# Mutations at a nanobody's interface with EngB

The target is the probable GTP-binding protein EngB from Thioalkalivibrio.

Target sequence: MRNPFREAEFVLGAGQLDQLPEDTGAEIAFAGRSNAGKSSALNALCERRALARVGRTPGRTQEINVFRLPPTGRRRLVDLPGYGYAKVSARQRAHWDRLIGDYLRERRSLAGLVLIMDIRHPLTPLDETLLHWLAGQPRTLHVVLTKADKVSRSEADRQLQATRRGLEARGLEATLQTFSALKRKGVDDLRGLLLDWLDAADPEGQTTGAHRAPD

Starting nanobody, numbered sequentially along the chain: QVQLQESGGGLVQPGGSLRLSCAASGFTVSRYPMGWFRQAPGKEREFVAASRGGYSSTNYADSVKGRFTISTDNAKNTVYLQMNSLNSGDTAVYYCAATPFYGLDLSLPSNYVYWGQGTQVTVSS

This is the structural model for those sequences.
Amino acid sequence: MRNPFREAEFVLGAGQLDQLPEDTGAEIAFAGRSNAGKSSALNALCERRALARVGRTPGRTQEINVFRLPPTGRRRLVDLPGYGYAKVSARQRAHWDRLIGDYLRERRSLAGLVLIMDIRHPLTPLDETLLHWLAGQPRTLHVVLTKADKVSRSEADRQLQATRRGLEARGLEATLQTFSALKRKGVDDLRGLLLDWLDAADPEGQTTGAHRAPD
Amino acid sequence: QVQLQESGGGLVQPGGSLRLSCAASGFTVSRYPMGWFRQAPGKEREFVAASRGGYSSTNYADSVKGRFTISTDNAKNTVYLQMNSLNSGDTAVYYCAATPFYGLDLSLPSNYVYWGQGTQVTVSS
Repeated sequence: MRNPFREAEFVLGAGQLDQLPEDTGAEIAFAGRSNAGKSSALNALCERRALARVGRTPGRTQEINVFRLPPTGRRRLVDLPGYGYAKVSARQRAHWDRLIGDYLRERRSLAGLVLIMDIRHPLTPLDETLLHWLAGQPRTLHVVLTKADKVSRSEADRQLQATRRGLEARGLEATLQTFSALKRKGVDDLRGLLLDWLDAADPEGQTTGAHRAPD
Repeated sequence: QVQLQESGGGLVQPGGSLRLSCAASGFTVSRYPMGWFRQAPGKEREFVAASRGGYSSTNYADSVKGRFTISTDNAKNTVYLQMNSLNSGDTAVYYCAATPFYGLDLSLPSNYVYWGQGTQVTVSS
């Protein structure tokens, strides 16, 4: 089975919502605290070394980066600006809050959100702003606990359960997984889930044969 | 509040068929890995079948492959277990289960978070 995410092509960086592509088809957004491993997860998903055109330091970009998925271009990956970078001014933080909040509220083609957290520090106070938005504006949510290679299997299991309980306590419906870009663990599970999301949100955009394999 | 409710159990003769249903509320079945387990008296709960959707394969215990089929109806938010060619070894309470976790071994009951109350299937000679 071919990996359609391998062919992702950068389209643009948007500093404002009205700069995004036409709101048709389906897209998947990626969010997370700076340095949580979002760029590594995107690179692993797409089987690319340097997919995103974001700045050299993860989380320094203030733009929404959009990637198209051929052949139809009806499907997109959206890399949201990282949050919680220590050197962000109050103005930059207010801009981020406005941009991301409006995106989550208004973007009709958004099929779901992948929220990246470092498995060693899930559900940090920096994540709380985004979680608050999600509780008020429900979206399909998948949480990826990255850097699972940095902890024992036992600790990974504990963090997975604790994160689940924390999300439930906040009224959030979510699926979860562990993930290691370094070991390439969890990549196939993530890819399959995201293709299911895109197919549900954009049934006319399904490619023939390859991913409508057995029901 | 997540709830799973099984139905469709009953008494059946060897060689017969039953379809079990698992109606879910409080979450969307198409988004979660789903499994069926069974427990005969005096035995541990054992894996029967699991599904994760279109890109994940369905998995079956060796003892039921070719006879049982897991499927979903997203409009009814319901998971099914079609059981054909039943034999006395299939007599058990059948449980529907769900987990929010991807990437875990779906044959292990400990990886599931939400459980139904079970439905009895009895295959009598």

All structures and changes in binding described here are computed predictions, not laboratory measurements.

## 1. Y55N and L104M

The first step introduces Y55N and L104M into the starting nanobody, and predicted binding is weaker. Y55, in CDR2, lies against the target's G192, L195 and H211 and hydrogen-bonds to D199 and, through its backbone, to D196. Asparagine holds none of these contacts, and the neighbouring binder residue G54 loses its backbone bond to target D196. In CDR3, methionine only grazes target L160, against which L104 rests. Either mutation could be responsible, and the starting design remains the baseline.

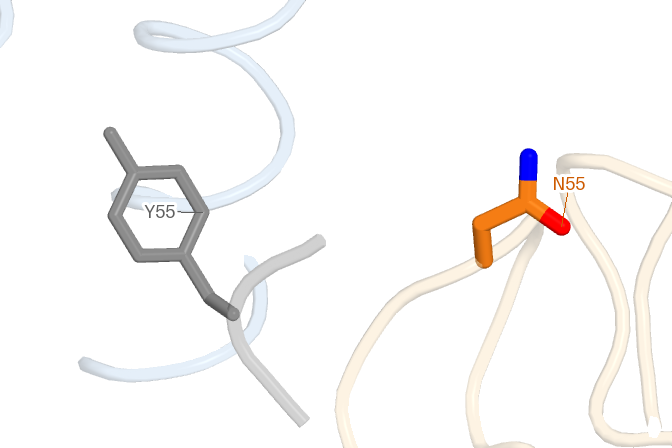
Y55N, with the old binder laid onto the new pose, the old side chain gray and the new one orange; target residues, blue in these close-ups, are here too distant to be drawn. Dashes in these pictures mark polar contacts in a single prediction; the description keeps to bonds found in a majority of the models.

## 2. Y32W and Y55E

With Y32W and Y55E, the modelled interaction gets much weaker. In CDR1, tryptophan keeps the tyrosine's packing against target E173 and T175 but lacks its hydrogen bond to the A174 backbone, while binder F27 gains contact with E173. Glutamate at 55 finds no lasting partner, and both the G54 bond and the salt bridge from binder R52 to target D189 disappear. A carboxylate is plausibly unwelcome near the target's acidic D189, D196 and D199.

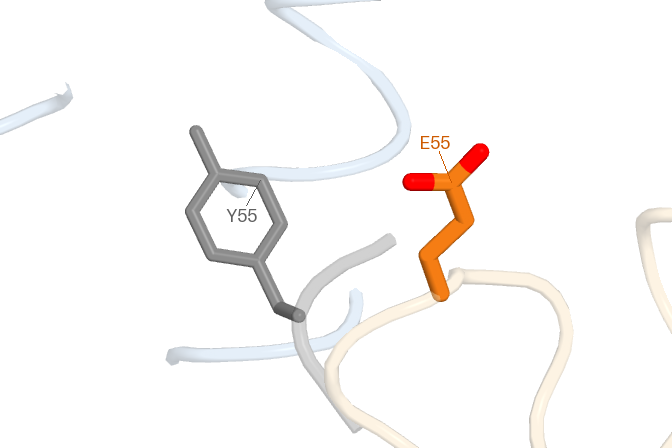
Y55E, with the old binder superposed on the new pose and no target residue near enough to draw.

## 3. Y55G and F101I

Combining Y55G with F101I leaves predicted binding about the same, so the baseline stands. Glycine gives up the tyrosine's contacts and merely brushes target P214, and the G54 bond is lost again. In CDR3, F101 spans the target's L160, Q161, R164 and L176, whereas isoleucine reaches only L160. The contacts do not explain why these losses are tolerated.

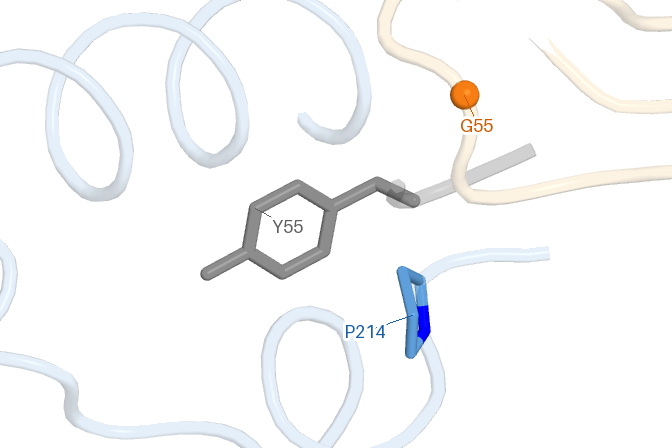
Y55G and target P214, with the old binder laid onto the new pose.

## 4. Y55S and F101N

At the same positions, Y55S and F101N have a strongly negative predicted effect. Serine makes no stable contact, asparagine retains only target L160, and binder R52 and G54 lose their links to target D189 and D196. The contacts resemble those of step 3, apart from the broken salt bridge. One possible reason for the different outcome is that isoleucine keeps position 101 hydrophobic, while asparagine places a polar amide against a target leucine.

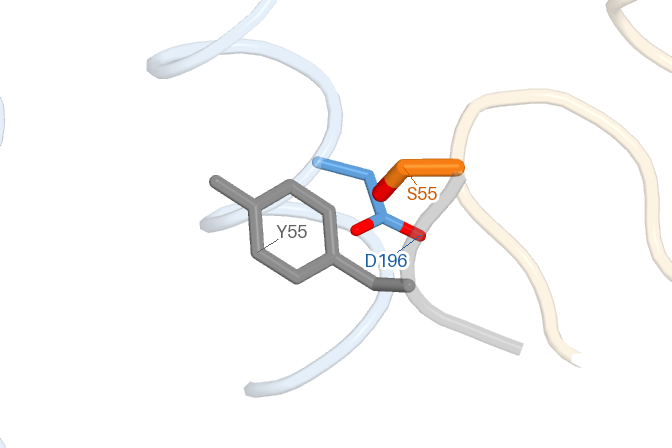
Y55S and target D196, with the old binder superposed on the new pose.

## 5. P100L and F101L

P100L and F101L together are predicted to weaken binding greatly. Binder P100 rests against target R164 and L176 and forms a backbone-to-backbone hydrogen bond with L176, a strand residue. L100 keeps that bond but loses the packing against L176, and L101 no longer reaches target L160. The pose shifts, parting binder V113 from target R164 and binder Y114 from target E168, and contacts gained elsewhere do not compensate. Proline's rigid ring may help hold CDR3 in position.

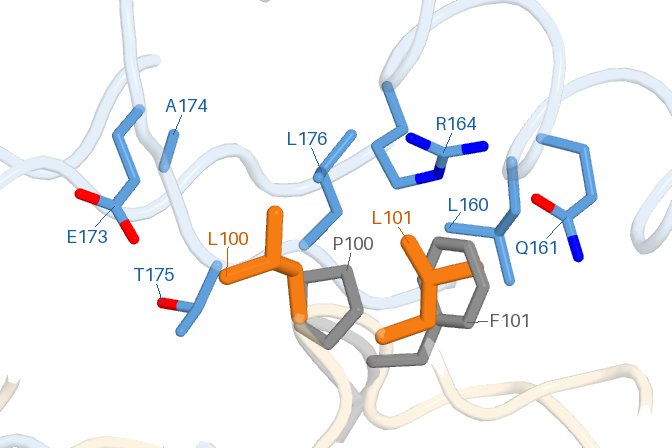
P100L and F101L among target L160, Q161, R164 and E173 to L176.

## 6. P100F and Y114A

Predicted binding is also far weaker with P100F and Y114A. Phenylalanine, like leucine, preserves the backbone bond and the contact with target R164 without reproducing proline's fit against L176. Alanine at CDR3 position 114 cannot replace the tyrosine's hydrogen bond to target E168. A new backbone bond from binder G103 to target D189 appears insufficient to offset these losses.

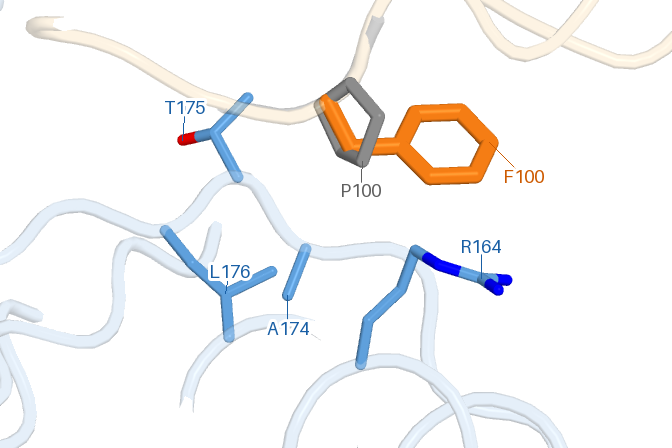
P100F beside target R164, A174, T175 and L176.

## 7. Y32W and Y55G

Pairing Y32W with Y55G is predicted to strengthen binding, and both mutations enter the baseline. W32 lies against target E173 and T175, binder F27 joins it at E173, and binder Y114 gains a hydrogen bond to target R164. G55 has no persistent contact, and the R52 salt bridge and G54 bond are lost.

This design differs from that of step 2 only at position 55, so glycine is clearly favored over glutamate there, perhaps because it is flexible and uncharged. The broader ring of W32 may also help, but no variant isolates its contribution.

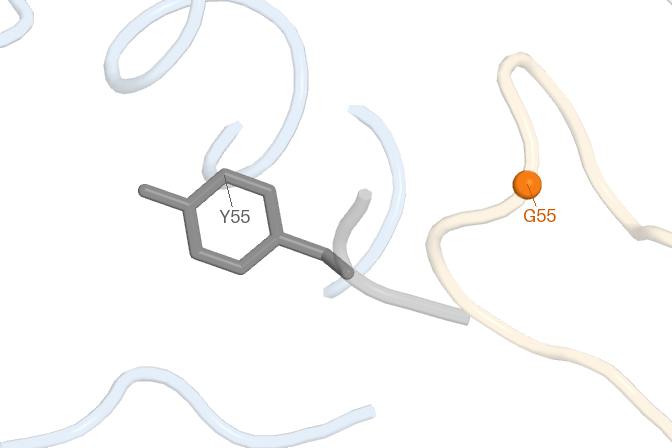
Y55G, with the old binder laid onto the new pose and no target residue within drawing distance.

## 8. F27H and P100K

On the new baseline, F27H and P100K make the modelled interaction much weaker. They replace the phenyl ring that meets target E173 and the proline seated against target R164 and L176. The complex cannot be placed reliably, so the new contacts are unknown. Lysine might be repelled by R164, although the uncharged replacements for P100 also appear in much poorer designs, which suggests that losing proline matters in itself.

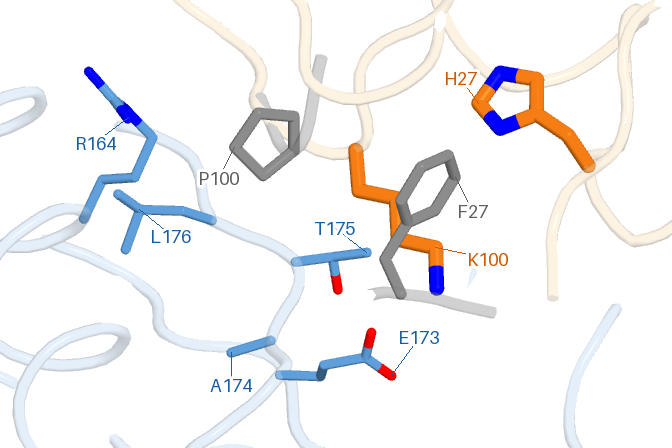
P100K and F27H with target R164 and E173 to L176.

## 9. W32R and Y114W

The predicted effect of W32R with Y114W is strongly negative. R32 stays against target E173 and T175 and adds a salt bridge to E173, while binder R52 recovers its bridge to target D189. W114 leans on target R164 but lacks the tyrosine's hydrogen bonds to R164 and E168. Those bonds, or an aromatic ring at 32, may be worth more than the added charge pairs.

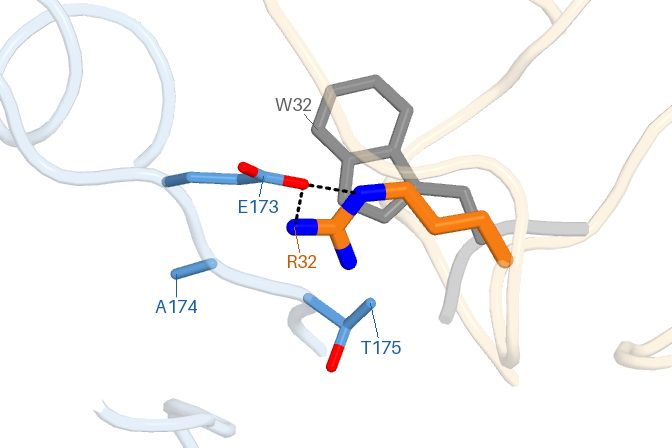
W32R beside target E173, A174 and T175.

## 10. W32V and Y114D

W32V and Y114D likewise leave predicted binding far weaker. The small valine scarcely reaches target T175, and CDR1 loses much of its hold on target E173, including the packing of binder F27 and the hydrogen bonds of binder T28. D114 makes no lasting contact, probably because it is too short to stand in for tyrosine and shares the charge of target E168. A large side chain at 32 may help seat the rest of CDR1.

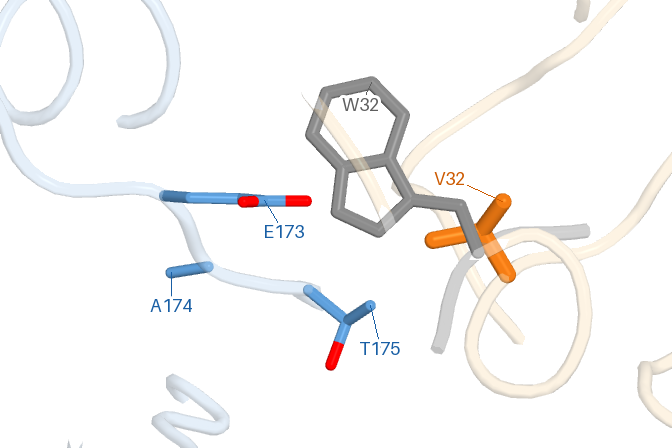
W32V beside target E173, A174 and T175.

## 11. S56R and S57R

With S56R and S57R in CDR2, the modelled interaction gets stronger, and this design becomes the baseline. Beforehand, S56 hydrogen-bonds to target D196 and S57 has no regular partner. R56 now extends along target D196, D199 and A200, while R57 rests on target G192 and forms a salt bridge with D196. Binder R52 also gains a bridge to target D215. Long, positive side chains appear to suit this acidic helical surface, even though R56 comes close to the like charge of target R212.

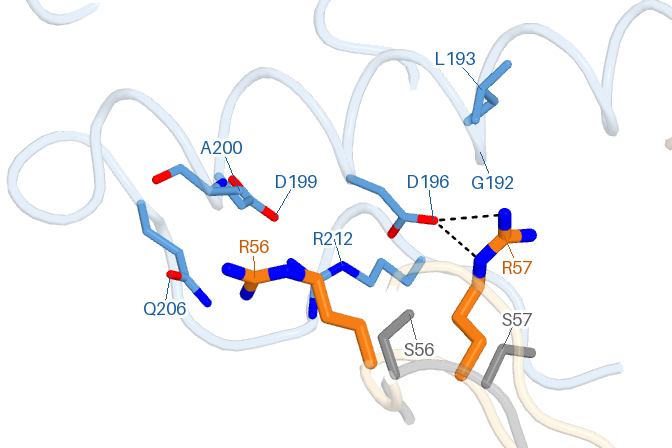
S56R and S57R with target G192, L193, D196, D199, A200, Q206 and R212.

## 12. T28A and Y114K

T28A and Y114K are predicted to weaken binding. In CDR1, T28 hydrogen-bonds to target E173 through both backbone and side chain, whereas alanine makes only glancing contact. K114 engages neither target R164 nor E168; any attraction to the glutamate may be countered by the arginine. The bridge from binder R52 to target D215 is also lost.

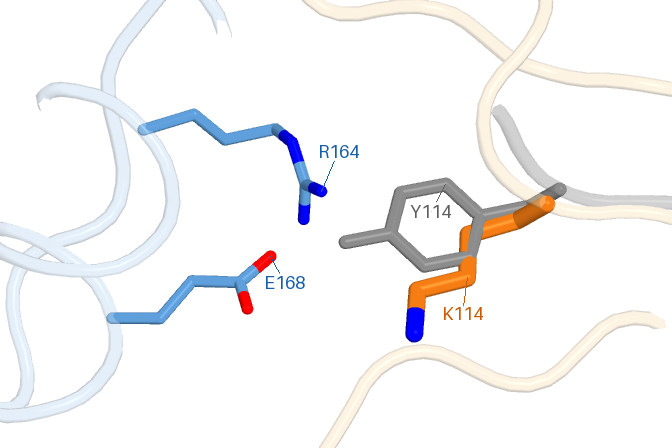
Y114K with target R164 and E168.

## 13. G53N and R57W

For G53N with R57W, the predicted effect is negative. N53 packs against and hydrogen-bonds to target D196, which glycine hardly reaches. W57, however, trades the arginine's G192 contact and D196 salt bridge for contact with target P214. Binder R52 and R56 also lose target D215 and A200, respectively, although binder W32 gains a bond to the target's A174 backbone. Neutral contacts seem a poor exchange for charge pairing in CDR2.

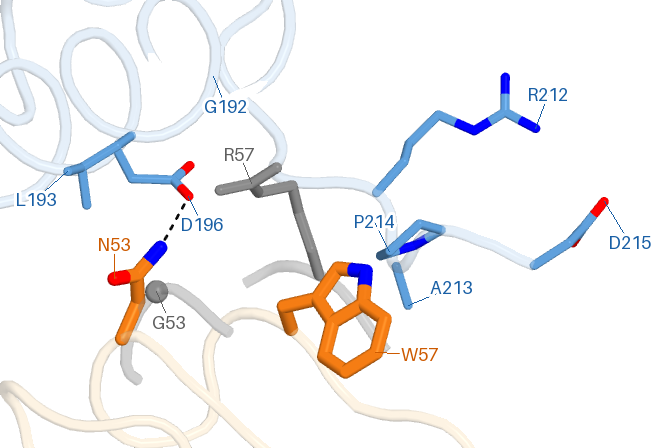
R57W and G53N with target G192, L193, D196 and R212 to D215.

## 14. R56S and F101I

Predicted binding is weaker when the reversion R56S accompanies F101I. Serine only brushes target D196, giving up the arginine's reach to D199 and A200. Isoleucine keeps target L160 and L176 but loses Q161 and R164. Because F101I is part of a neutral pair in step 3, R56S may be the costlier mutation, but the backgrounds differ too much to be sure.

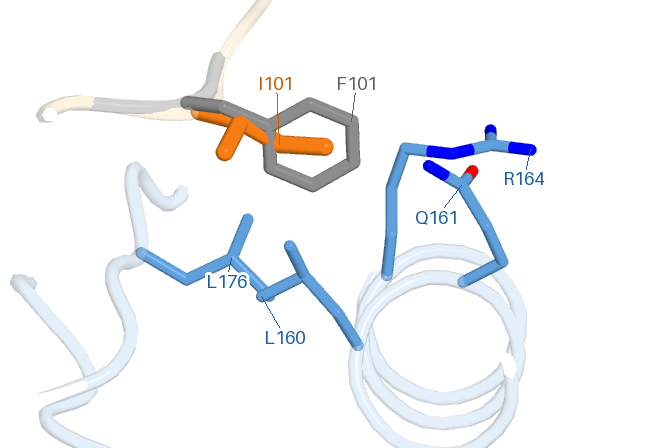
F101I among target L160, Q161, R164 and L176.

## 15. F101D and V113E

Introducing F101D and V113E makes the modelled interaction far weaker. Both carboxylates form salt bridges with target R164, which the original side chains simply pack against, and binder R56 gains a bridge to target D199. Yet D101 loses target Q161 and L176, binder F27 and W32 come away from target E173, and the R52 bridge breaks. The surface around R164 apparently needs nonpolar cover more than an opposite charge, consistent with the asparagine variant in step 4.

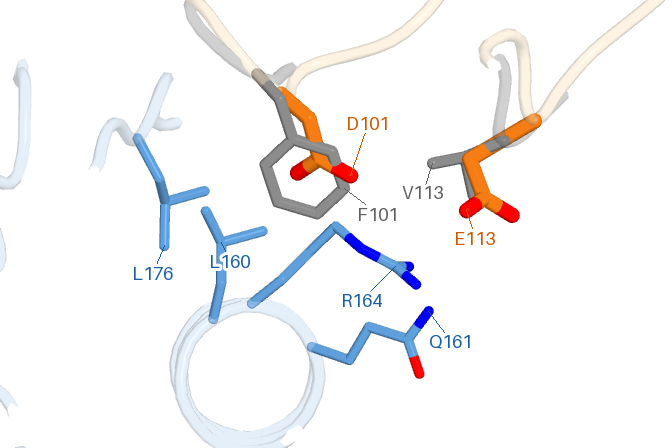
F101D and V113E with target L160, Q161, R164 and L176.

## 16. R56P and F101L

R56P and F101L have a negative predicted effect. Proline lacks the arginine's length and charge and only skims target D196. Leucine retains target L160, R164 and L176 but misses Q161, a plausible cost of being smaller than phenylalanine. Elsewhere, binder R52 loses its bridge to target D215, and binder Y114 its bond to target R164.

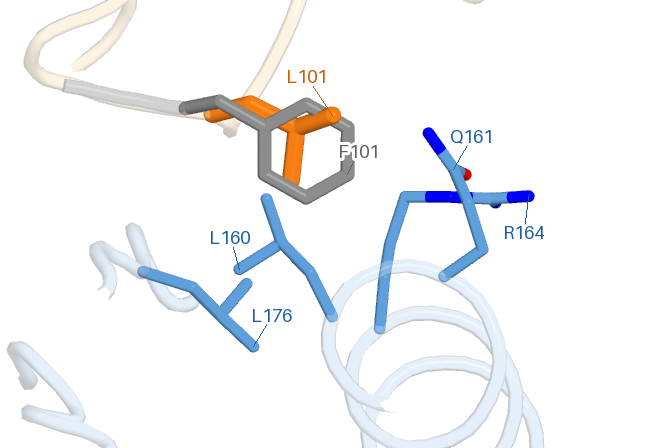
F101L among target L160, Q161, R164 and L176.

## 17. R56W and N59K

With R56W and N59K, both in CDR2, predicted binding is weaker. Despite its bulk, tryptophan makes only marginal contact with target D196 and H211. N59 lies against target D215, but lysine finds no stable partner, so a positive charge does not guarantee a salt bridge. Binder R52 also loses its bridge to D215, and binder R57 leaves target G192.

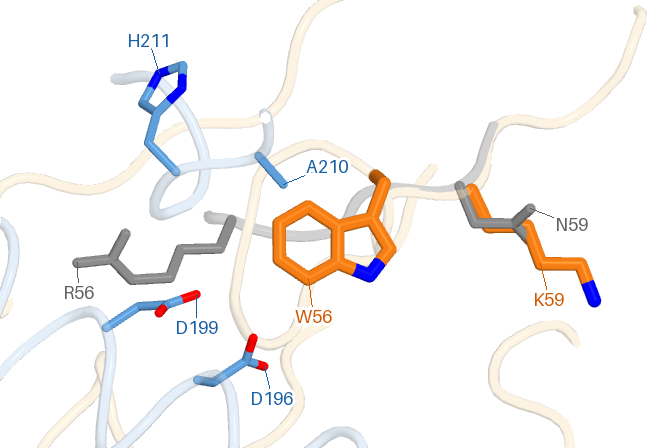
R56W and N59K with target D196, D199, A210 and H211, the old binder laid onto the new pose.

## 18. R56I and N59Y

R56I and N59Y are predicted to weaken binding as well. Isoleucine keeps contact with target D196 but not D199 or A200, while tyrosine preserves the contact with target D215. The binder again loses the R52 bridge and the packing of R57 against target G192. Every replacement for R56 covers less of the target, which suggests that arginine's reach matters, although each comes with a second mutation.

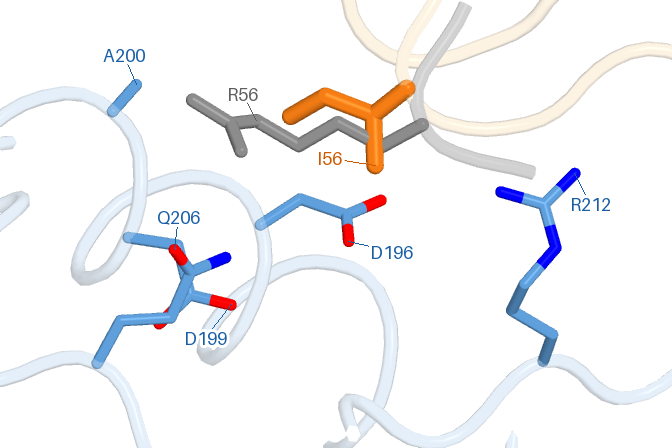
R56I with target D196, D199, A200, Q206 and R212.

## The resulting design and what EngB favors

The best design is that of step 11, which carries Y32W, Y55G, S56R and S57R. Its predicted binding is far stronger than that of the starting nanobody, and its interface is modelled with confidence.

Final sequence: QVQLQESGGGLVQPGGSLRLSCAASGFTVSRWPMGWFRQAPGKEREFVAASRGGGRRTNYADSVKGRFTISTDNAKNTVYLQMNSLNSGDTAVYYCAATPFYGLDLSLPSNYVYWGQGTQVTVSS

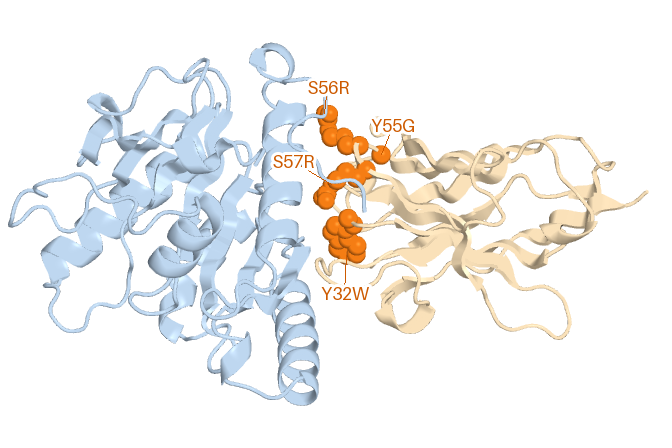
The whole final complex, with the target pale blue, the binder pale orange and the side chains that differ from the start as orange spheres.

The predictions favor a CDR3 that fits closely against the target's strand at L176 and helix at R164. This means proline at binder position 100, a hydrophobic residue at 101, preferably phenylalanine, and tyrosine at 114 to hydrogen-bond with target R164 and E168. Binder Y102 also pairs with the L176 backbone, though it is never varied.

In CDR1, they favor a large aromatic residue at 32, with binder F27, T28 and R31 gathered around target E173. In CDR2, they favor glycine at 55 and arginines at 56 and 57 facing the acidic surface around target D196, with binder R52 reaching target D215.

Because the mutations come in pairs, most of these preferences are inferences. The predictions argue against glutamate at 55, polar or charged residues at 101, and replacing P100 or Y114. Added salt bridges accompany a predicted gain at the acidic surface facing CDR2, but not where they come at the expense of the aromatic side chains at 32 and 101.